Target, a putative ankyrin repeat protein from Trichomonas vaginalis: MDHLEVVKYLIYCGCNKNEKTDVNNSVIHWATLKGNFDVVEYLVSIRANLNDKNNDGQTPLDLAKENQNENENYRKIVNLLFKAGAR

Starting minibinder: NIFAELLNMDEEELSKRIKERIDEEISRKGGDPSFAEYLIYALDFAEGFVDVVEEEEDEEKKRKLEEKLEEILRIIRELIREFRERRRRQ

This is the structural model for those sequences.
Amino acid sequence: MDHLEVVKYLIYCGCNKNEKTDVNNSVIHWATLKGNFDVVEYLVSIRANLNDKNNDGQTPLDLAKENQNENENYRKIVNLLFKAGAR
Amino acid sequence: NIFAELLNMDEEELSKRIKERIDEEISRKGGDPSFAEYLIYALDFAEGFVDVVEEEEDEEKKRKLEEKLEEILRIIRELIREFRERRRRQ
């Protein structure tokens, strides 16, 4: 079982549609901060909102850009989010 | 490493220990999380075990670790559901 499978197994434990929105926002910020491209890609594929801000006022794209010089995974996430229309 | 600690526990001990560890992280971060925040704590806790399984080179040991990981994930999933139910009733 890989990291993406773990995330999929846990994140929607019977959530209703309203709860999924808040979960998606928290998970995409978390995955972006971790540099986890596969999880971010998954959330984009299921149309998670890409422009919501965390408690620091940052979008997922803001987080990815801030970290892009640390390793290539963050640069891949920046490109993924740009292609998906994130601001 | 906590994963090594957990390998020898039965299901009841394992459930208590996992809940204790997640609750400790919650307390360290100020307590009273939203459902989404609780989920993030649970995800962080679970991710550590994936790395341990992936690093194991012996296929027989790796299979046993994967079985334990599945047990741990079922426990974490139930803890998430219990937390969600408590918040809905509040």

All structures, and all verdicts on whether a change strengthened, weakened or preserved binding, were computed rather than measured.

## Mutant 1

The Val50Leu, Glu54Asp, Arg74Met and Arg81Leu mutant was predicted to bind about as well as the starting design, which remained the reference. On binder helix 3, Leu50 kept valine's contacts with target Asp2 and His3 but not Val6, while Asp54 gained a hydrogen bond to His3. On helix 4, Met74 only grazed target Tyr9, as arginine had, and Leu81 loosened the contact with target Cys13. Small gains and losses may have cancelled.

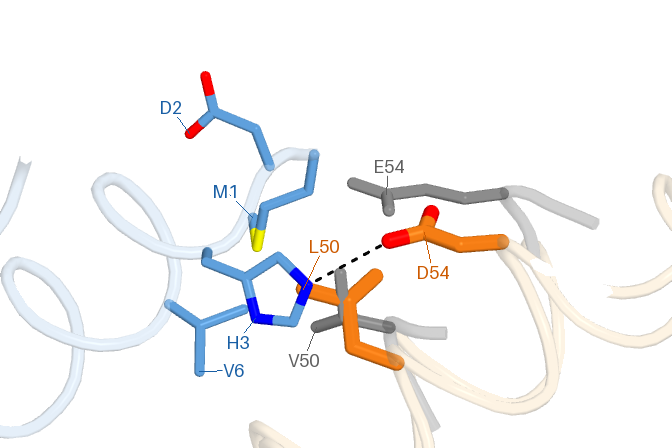
Val50Leu and Glu54Asp by target Asp2, His3 and Val6, with old side chains gray, new ones orange and target residues blue. Each close-up shows one of several predicted models, with close polar atoms joined by dashes; only those that persist from model to model count as bonds in the text.

## Mutant 2

With Leu73Phe and Arg88Tyr engineered into helix 4, the target was expected to find the binder a much looser partner. Phe73 met the same target residues as leucine (Met1, Val6 and Tyr9), but binder Val50 lost touch with Val6, perhaps displaced by the larger ring. Tyr88 rested against target Glu19 and, being uncharged, could not replace arginine's salt bridge.

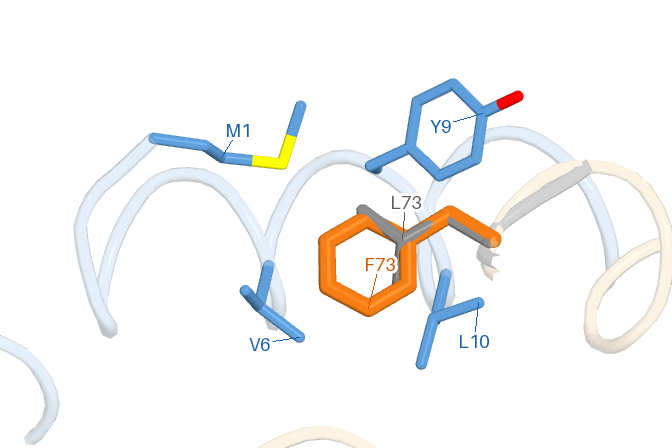
Leu73Phe beside target Met1, Val6 and Tyr9.

## Mutant 3

I'd call Glu54His, Arg74Ile, Arg77Trp and Ile80Arg together a heavy loser for predicted binding. The mutant could not be placed reliably on the target, so only the old contacts offered clues. Binder residues 54 and 74 had been peripheral, whereas Arg77 had lain against target Tyr9 and Cys13, and Ile80 against Leu10. Putting a charge against that leucine was one plausible cost.

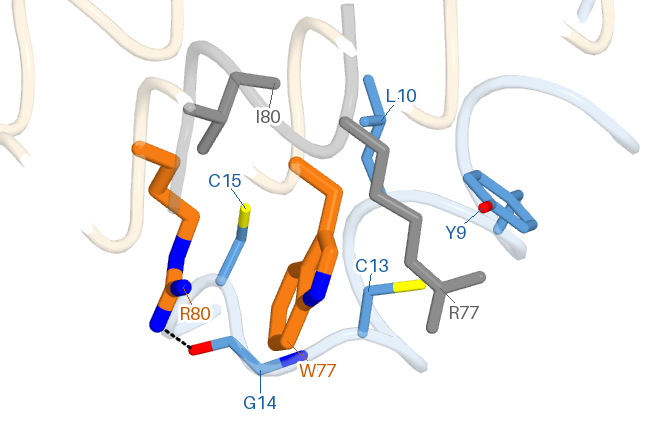
Arg77Trp and Ile80Arg near target Tyr9, Leu10 and Cys13.

## Mutant 4

By the calculations, Gly30Thr with Val50Leu appeared to boost binding, and this mutant became the reference. Thr30, in a binder loop, made no lasting target contact, and Leu50 again traded away target Val6 while keeping Asp2 and His3. Binder Ala36 now reached target Asp22, and Glu54 hydrogen-bonded to His3. Val50Leu had also been part of a neutral mutant, so neither change could take sole credit.

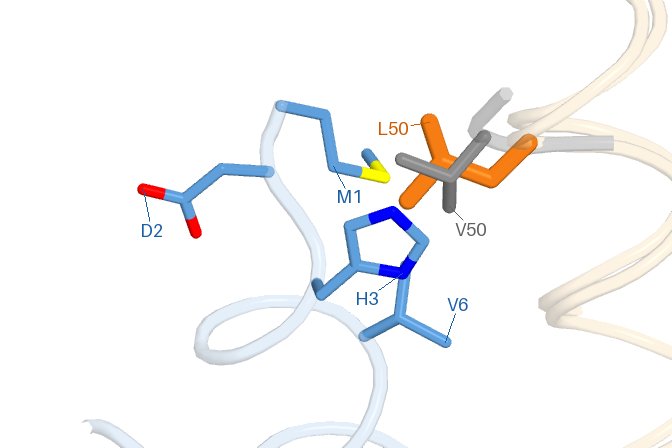
Val50Leu beside target Asp2, His3 and Val6.

## Mutant 5

Swapped into the reference, Leu69Ile and Arg88Gln impaired predicted binding. On helix 4, Ile69 lost leucine's faint contact with target Met1. Gln88 merely brushed target Asn16 and Glu19, where arginine had formed a salt bridge to the glutamate. Losing that charge pair seemed the likelier cause.

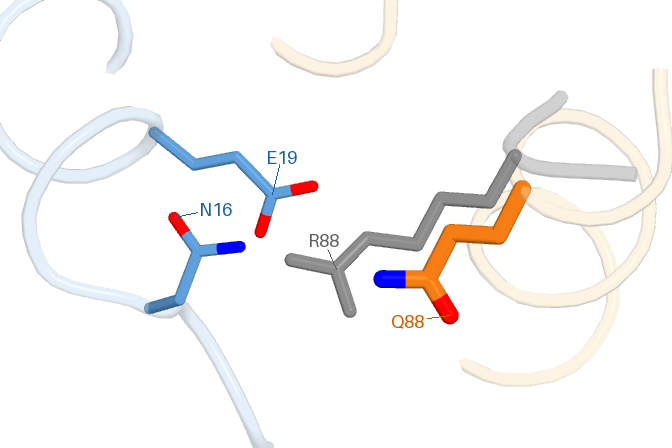
Arg88Gln near target Asn16 and Glu19.

## Mutant 6

The Leu50His, Leu73Ile, Arg77Val and Arg88His mutant looked like a far worse binder in the model, and no trustworthy complex emerged. All four original residues had touched the target: Leu50 at Asp2 and His3, Leu73 at Met1, Val6 and Tyr9, Arg77 at Tyr9, and Arg88 at Glu19. Disturbing so much at once left no single change to blame.

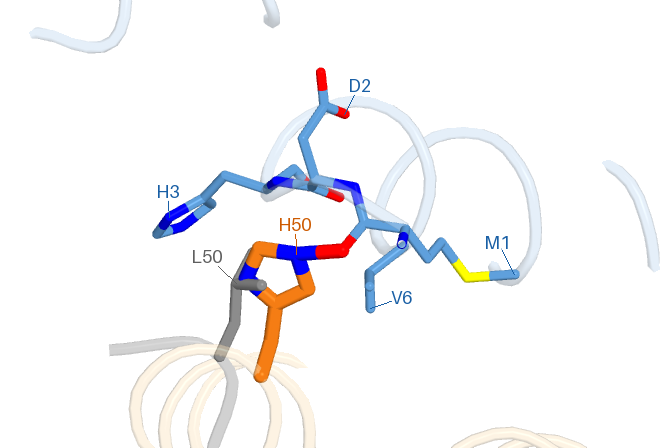
Leu50His near target Asp2, His3 and Val6.

## Mutant 7

Given Leu43Ile and Leu69Glu, the binder was predicted to be a much looser partner. In the middle of helix 3, Leu43 had covered target Val7, Leu10 and Trp30; isoleucine, which branches closer to the backbone, missed Val7. Glu69 hydrogen-bonded to the backbone of target Met1, but brought a charge to the edge of a nonpolar patch. Binder Asp44 also lost its hydrogen bond to target Trp30.

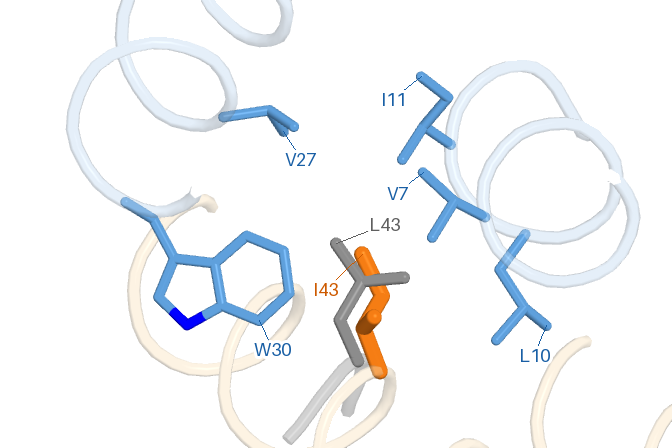
Leu43Ile among target Val7, Leu10 and Trp30.

## Mutant 8

I'd rate Leu50His with Leu73Met a major loss for modelled binding. As with the earlier His50 mutant, no dependable binding arrangement was found. Polar histidine may have been a poor substitute for leucine against target Asp2 and His3, or flexible methionine a poor fit among target Met1, Val6 and Tyr9. Both His50 mutants also changed binder residue 73, so the effects could not be separated.

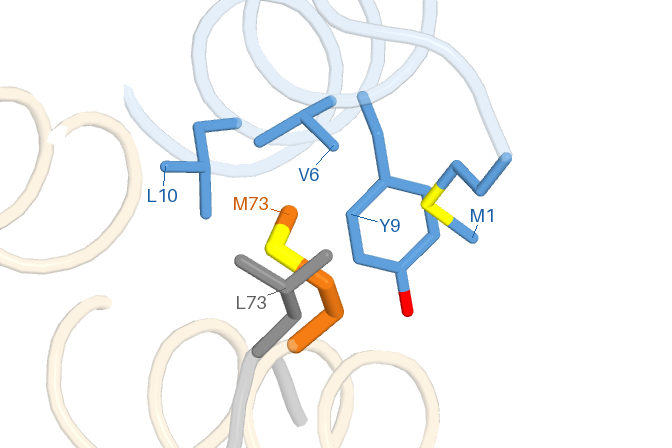
Leu73Met near target Met1, Val6 and Tyr9.

## Mutant 9

In the computation, Phe35Asn with Leu69Phe appeared to compromise binding. At the start of helix 3, Phe35 had covered target Cys13, Cys15 and Val23, whereas the small, polar Asn35 only skimmed Glu19. Binder Ala36 shifted toward target Glu19, Lys20 and Thr21, and Phe69 picked up target Val6. These gains apparently did not repay the lost nonpolar packing.

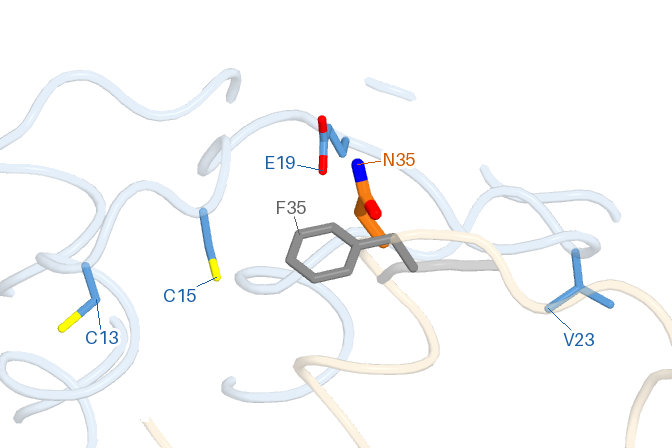
Phe35Asn near target Cys13, Cys15, Glu19 and Val23.

## Mutant 10

Introduced into the reference, Leu43Ile and Arg84Asp weakened predicted binding. Ile43 again fell short of target Val7. On helix 4, Arg84 had hydrogen-bonded to the backbone of target Gly14, leaned on Cys15 and formed a salt bridge with Glu19. Aspartate gave up all of this and set a negative charge near Glu19, probably turning attraction into repulsion.

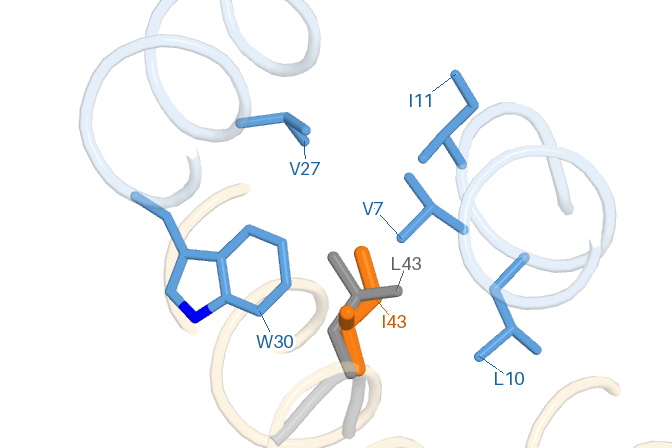
Leu43Ile beside target Val7, Leu10 and Trp30.

## Mutant 11

The Leu39Phe, Ile40Ser, Leu43Val and Arg74Ile mutant looked like a much poorer binder by prediction. Phe39 spread across target Leu10, Ile11, Val27 and Trp30, but its helix 3 neighbors retreated. Ser40 gave up target Ser26 and Val27, though it hydrogen-bonded to Trp30, and Val43 lost Val7 and Leu10. Ile74 stayed marginal. One larger side chain evidently did not make up for two smaller ones on this hydrophobic surface.

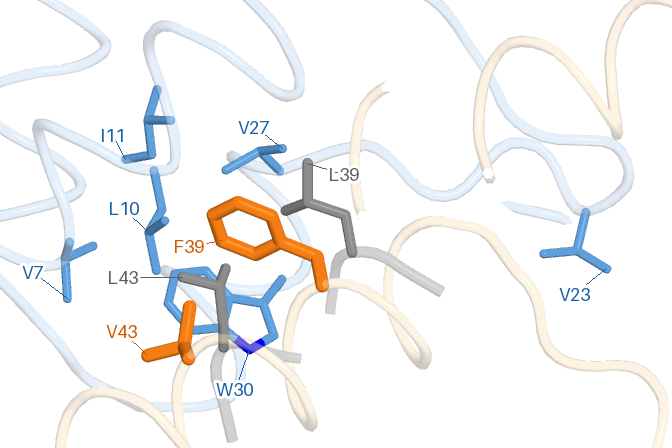
Leu39Phe and Leu43Val among target Val7, Leu10, Ile11, Val27 and Trp30.

## Mutant 12

With Ile40Leu, Glu47Val, Leu73Ala and Arg88Leu built in, the target was expected to hold the binder far more loosely. Each change shed something: Leu40 lost target Ser26, Val47 the hydrogen bond to His3, Ala73 the contact with Val6, and Leu88 the salt bridge to Glu19. Binder Glu54 also let go of target His3. The penalty may have been cumulative.

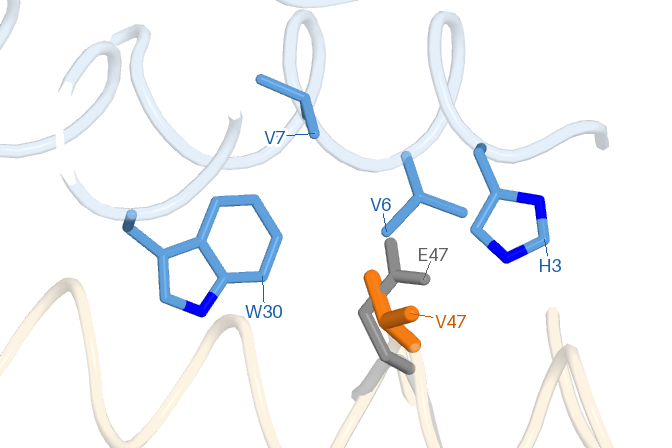
Glu47Val beside target His3 and Trp30.

## Mutant 13

I'd call Leu43Gly, Leu69Val, Leu73Val and Arg84His a severe setback for predicted binding. The model found no convincing placement. Glycine removed the side chain that had covered target Val7, Leu10 and Trp30, and it tends to destabilize helices. The valines shortened the binder's reach toward target Met1, and mostly neutral histidine was unlikely to replace arginine opposite target Glu19.

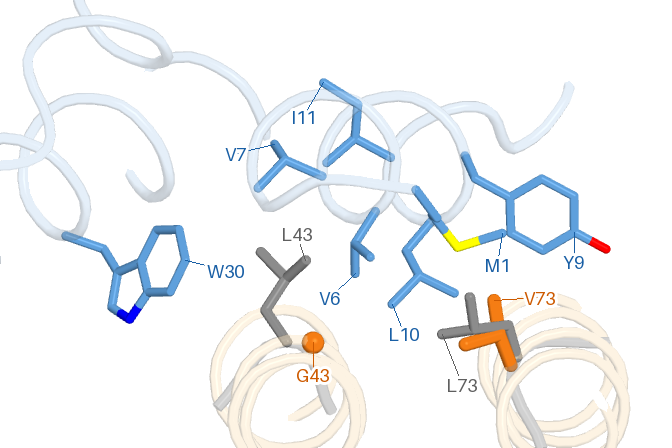
Leu73Val and Leu43Gly laid onto the earlier design's pose, near target Val6, Tyr9, Leu10 and Trp30.

## Mutant 14

According to the model, Leu43Glu with Arg74Lys appeared to compromise binding badly. Lys74 was a conservative change that still just grazed target Tyr9. Glu43 touched the same target residues as leucine (Val7, Leu10 and Trp30), while binder Asp44 lost its hydrogen bond to Trp30. Burying a carboxylate among nonpolar groups strips away its water without supplying a partner, which probably explained the loss.

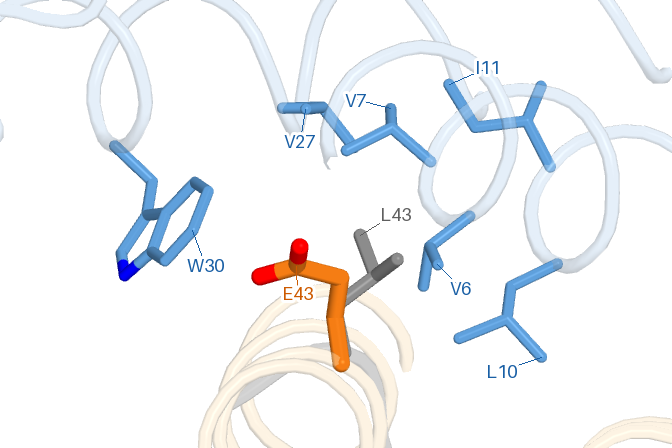
Leu43Glu among target Val7, Leu10 and Trp30.

## Mutant 15

Swapped into the reference, Glu37Asn and Arg87Lys improved predicted binding, and both were carried forward. Neither position, on helices 3 and 4 respectively, held a steady target contact before or after. Binder Ala36 even lost its contact with target Asp22, so the contacts did not explain the gain.

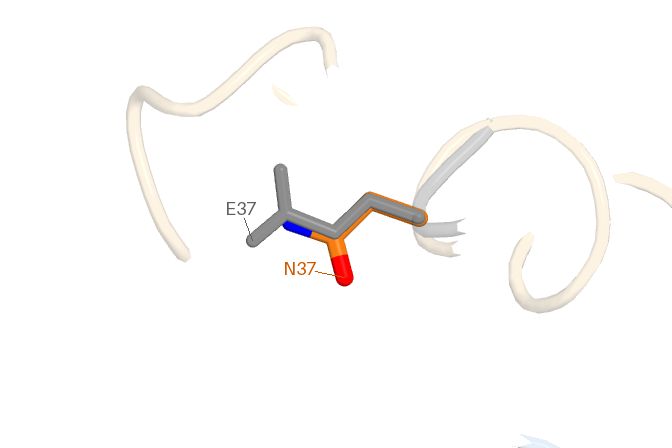
Glu37Asn, with no target residue close enough to be drawn.

## Mutant 16

The Glu47Leu and Arg88Ala mutant looked like a worse binder than the new reference in the calculations. On helix 3, Leu47 gave up a hydrogen bond to target His3 but kept packing against His3 and Trp30 and added Val6. Ala88 lost both the salt bridge to target Glu19 and a hydrogen bond to the Gly14 backbone, although binder Arg84 took up a bridge to Glu19. Either change could have caused the decline.

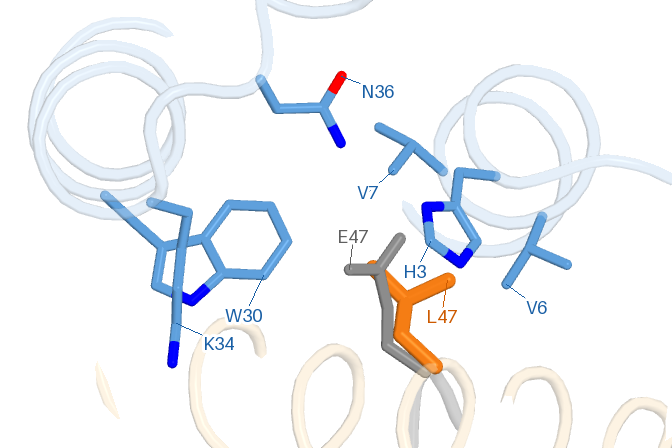
Glu47Leu beside target His3, Val6 and Trp30.

## Mutant 17

Carrying Asp51His and Arg74Asn, the binder was predicted to be a far looser partner. Asp51, on helix 3, had hydrogen-bonded to target His3, and histidine made no stable contact in its place. Asn74 remained at the fringe of target Tyr9, while binder Ile80 slid from target Leu10 to Gly14. The lost hydrogen bond was a likely contributor.

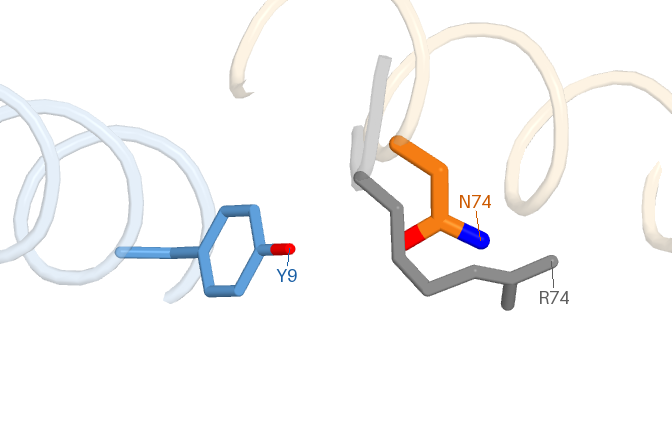
Arg74Asn near target Tyr9.

## Mutant 18

I'd call Gly31Pro, Ser34Thr, Asp44Glu and Glu47Leu a winner for predicted binding, and this mutant became the reference. In the binder loop, Pro31 touched nothing but may have stiffened the chain, while Thr34 newly hydrogen-bonded to the backbone of target Lys20 and leaned on Thr21. The longer Glu44 kept aspartate's hydrogen bond to target Trp30 and salt bridge to Lys34, and added packing against Trp30.

Leu47 again reached target Val6, so leucine was at least tolerated there. Nearby binder residues gained target Glu19 and Asp22 while releasing Val23 and Ser26. No change was tested alone, so the credit belonged to the set.

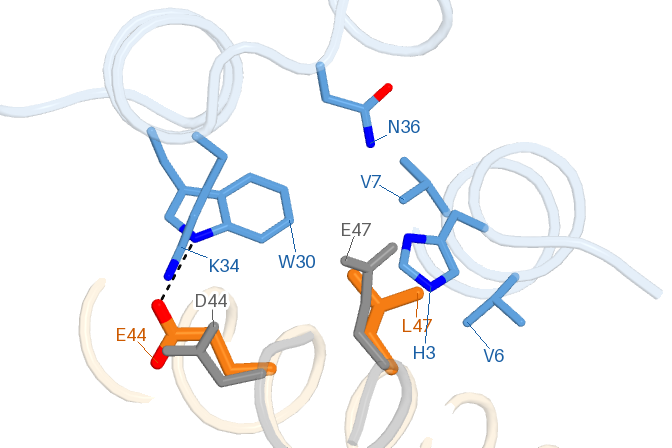
Glu47Leu and Asp44Glu beside target His3, Val6, Trp30 and Lys34.

## Mutant 19

By prediction, Ala36Gly with Leu43Ile appeared to be neutral, and neither was kept. Without its methyl group, residue 36 only brushed target Glu19, Lys20 and Thr21, and Ile43 once more missed Val7. New contacts from binder Thr34 and Asn37 to target Asp22, and from Leu39 to Asn16, may have compensated. Isoleucine at 43 was thus not always costly.

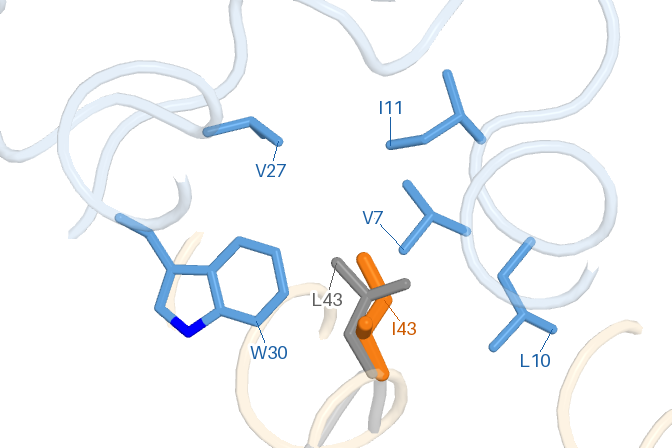
Leu43Ile next to target Val7, Leu10 and Trp30.

## The resulting design

Mutant 18 was the best design overall: NIFAELLNMDEEELSKRIKERIDEEISRKTPDPTFANYLIYALEFALGFLDVVEEEEDEEKKRKLEEKLEEILRIIRELIREFRERKRRQ

It carried Gly30Thr, Gly31Pro, Ser34Thr, Glu37Asn, Asp44Glu, Glu47Leu, Val50Leu and Arg87Lys. It was predicted to bind far better than the starting design, through a confidently modelled interface.

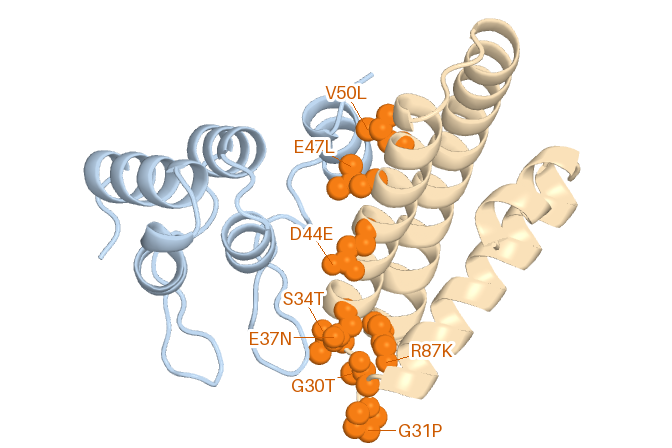
The final complex, target pale blue and binder pale orange, with side chains that differ from the start as orange spheres.

## What the target wants

The predictions favored a hydrophobic core on binder helices 3 and 4: Leu43 against target Val7, Leu10 and Trp30; Ile40 against Trp30; Leu47 against His3, Val6 and Trp30; Leu73 against Met1, Val6 and Tyr9; and Ile76 and Ile80 against Leu10. Binder Leu50 and Arg77 extended the packing to target Asp2 and Tyr9.

At the rim, they favored acidic binder residues, with Glu44 engaging target Trp30 and Lys34, and Asp51 engaging His3. The target loop from Glu19 to Asp22 was met by packing from binder Thr30, Phe35 and Ala36, and by hydrogen bonds from the small polar Thr34 and, in the final model, Asn37.

The predictions disfavored charged or smaller side chains at binder position 43, histidine at 50 or 51, and asparagine at 35, and every mutant that replaced Leu73 fared far worse. Mutants lacking Arg84 or Arg88, near target Glu19, also did worse, although neither arginine featured in the final interface. Because changes always came in groups, these preferences remained inferences.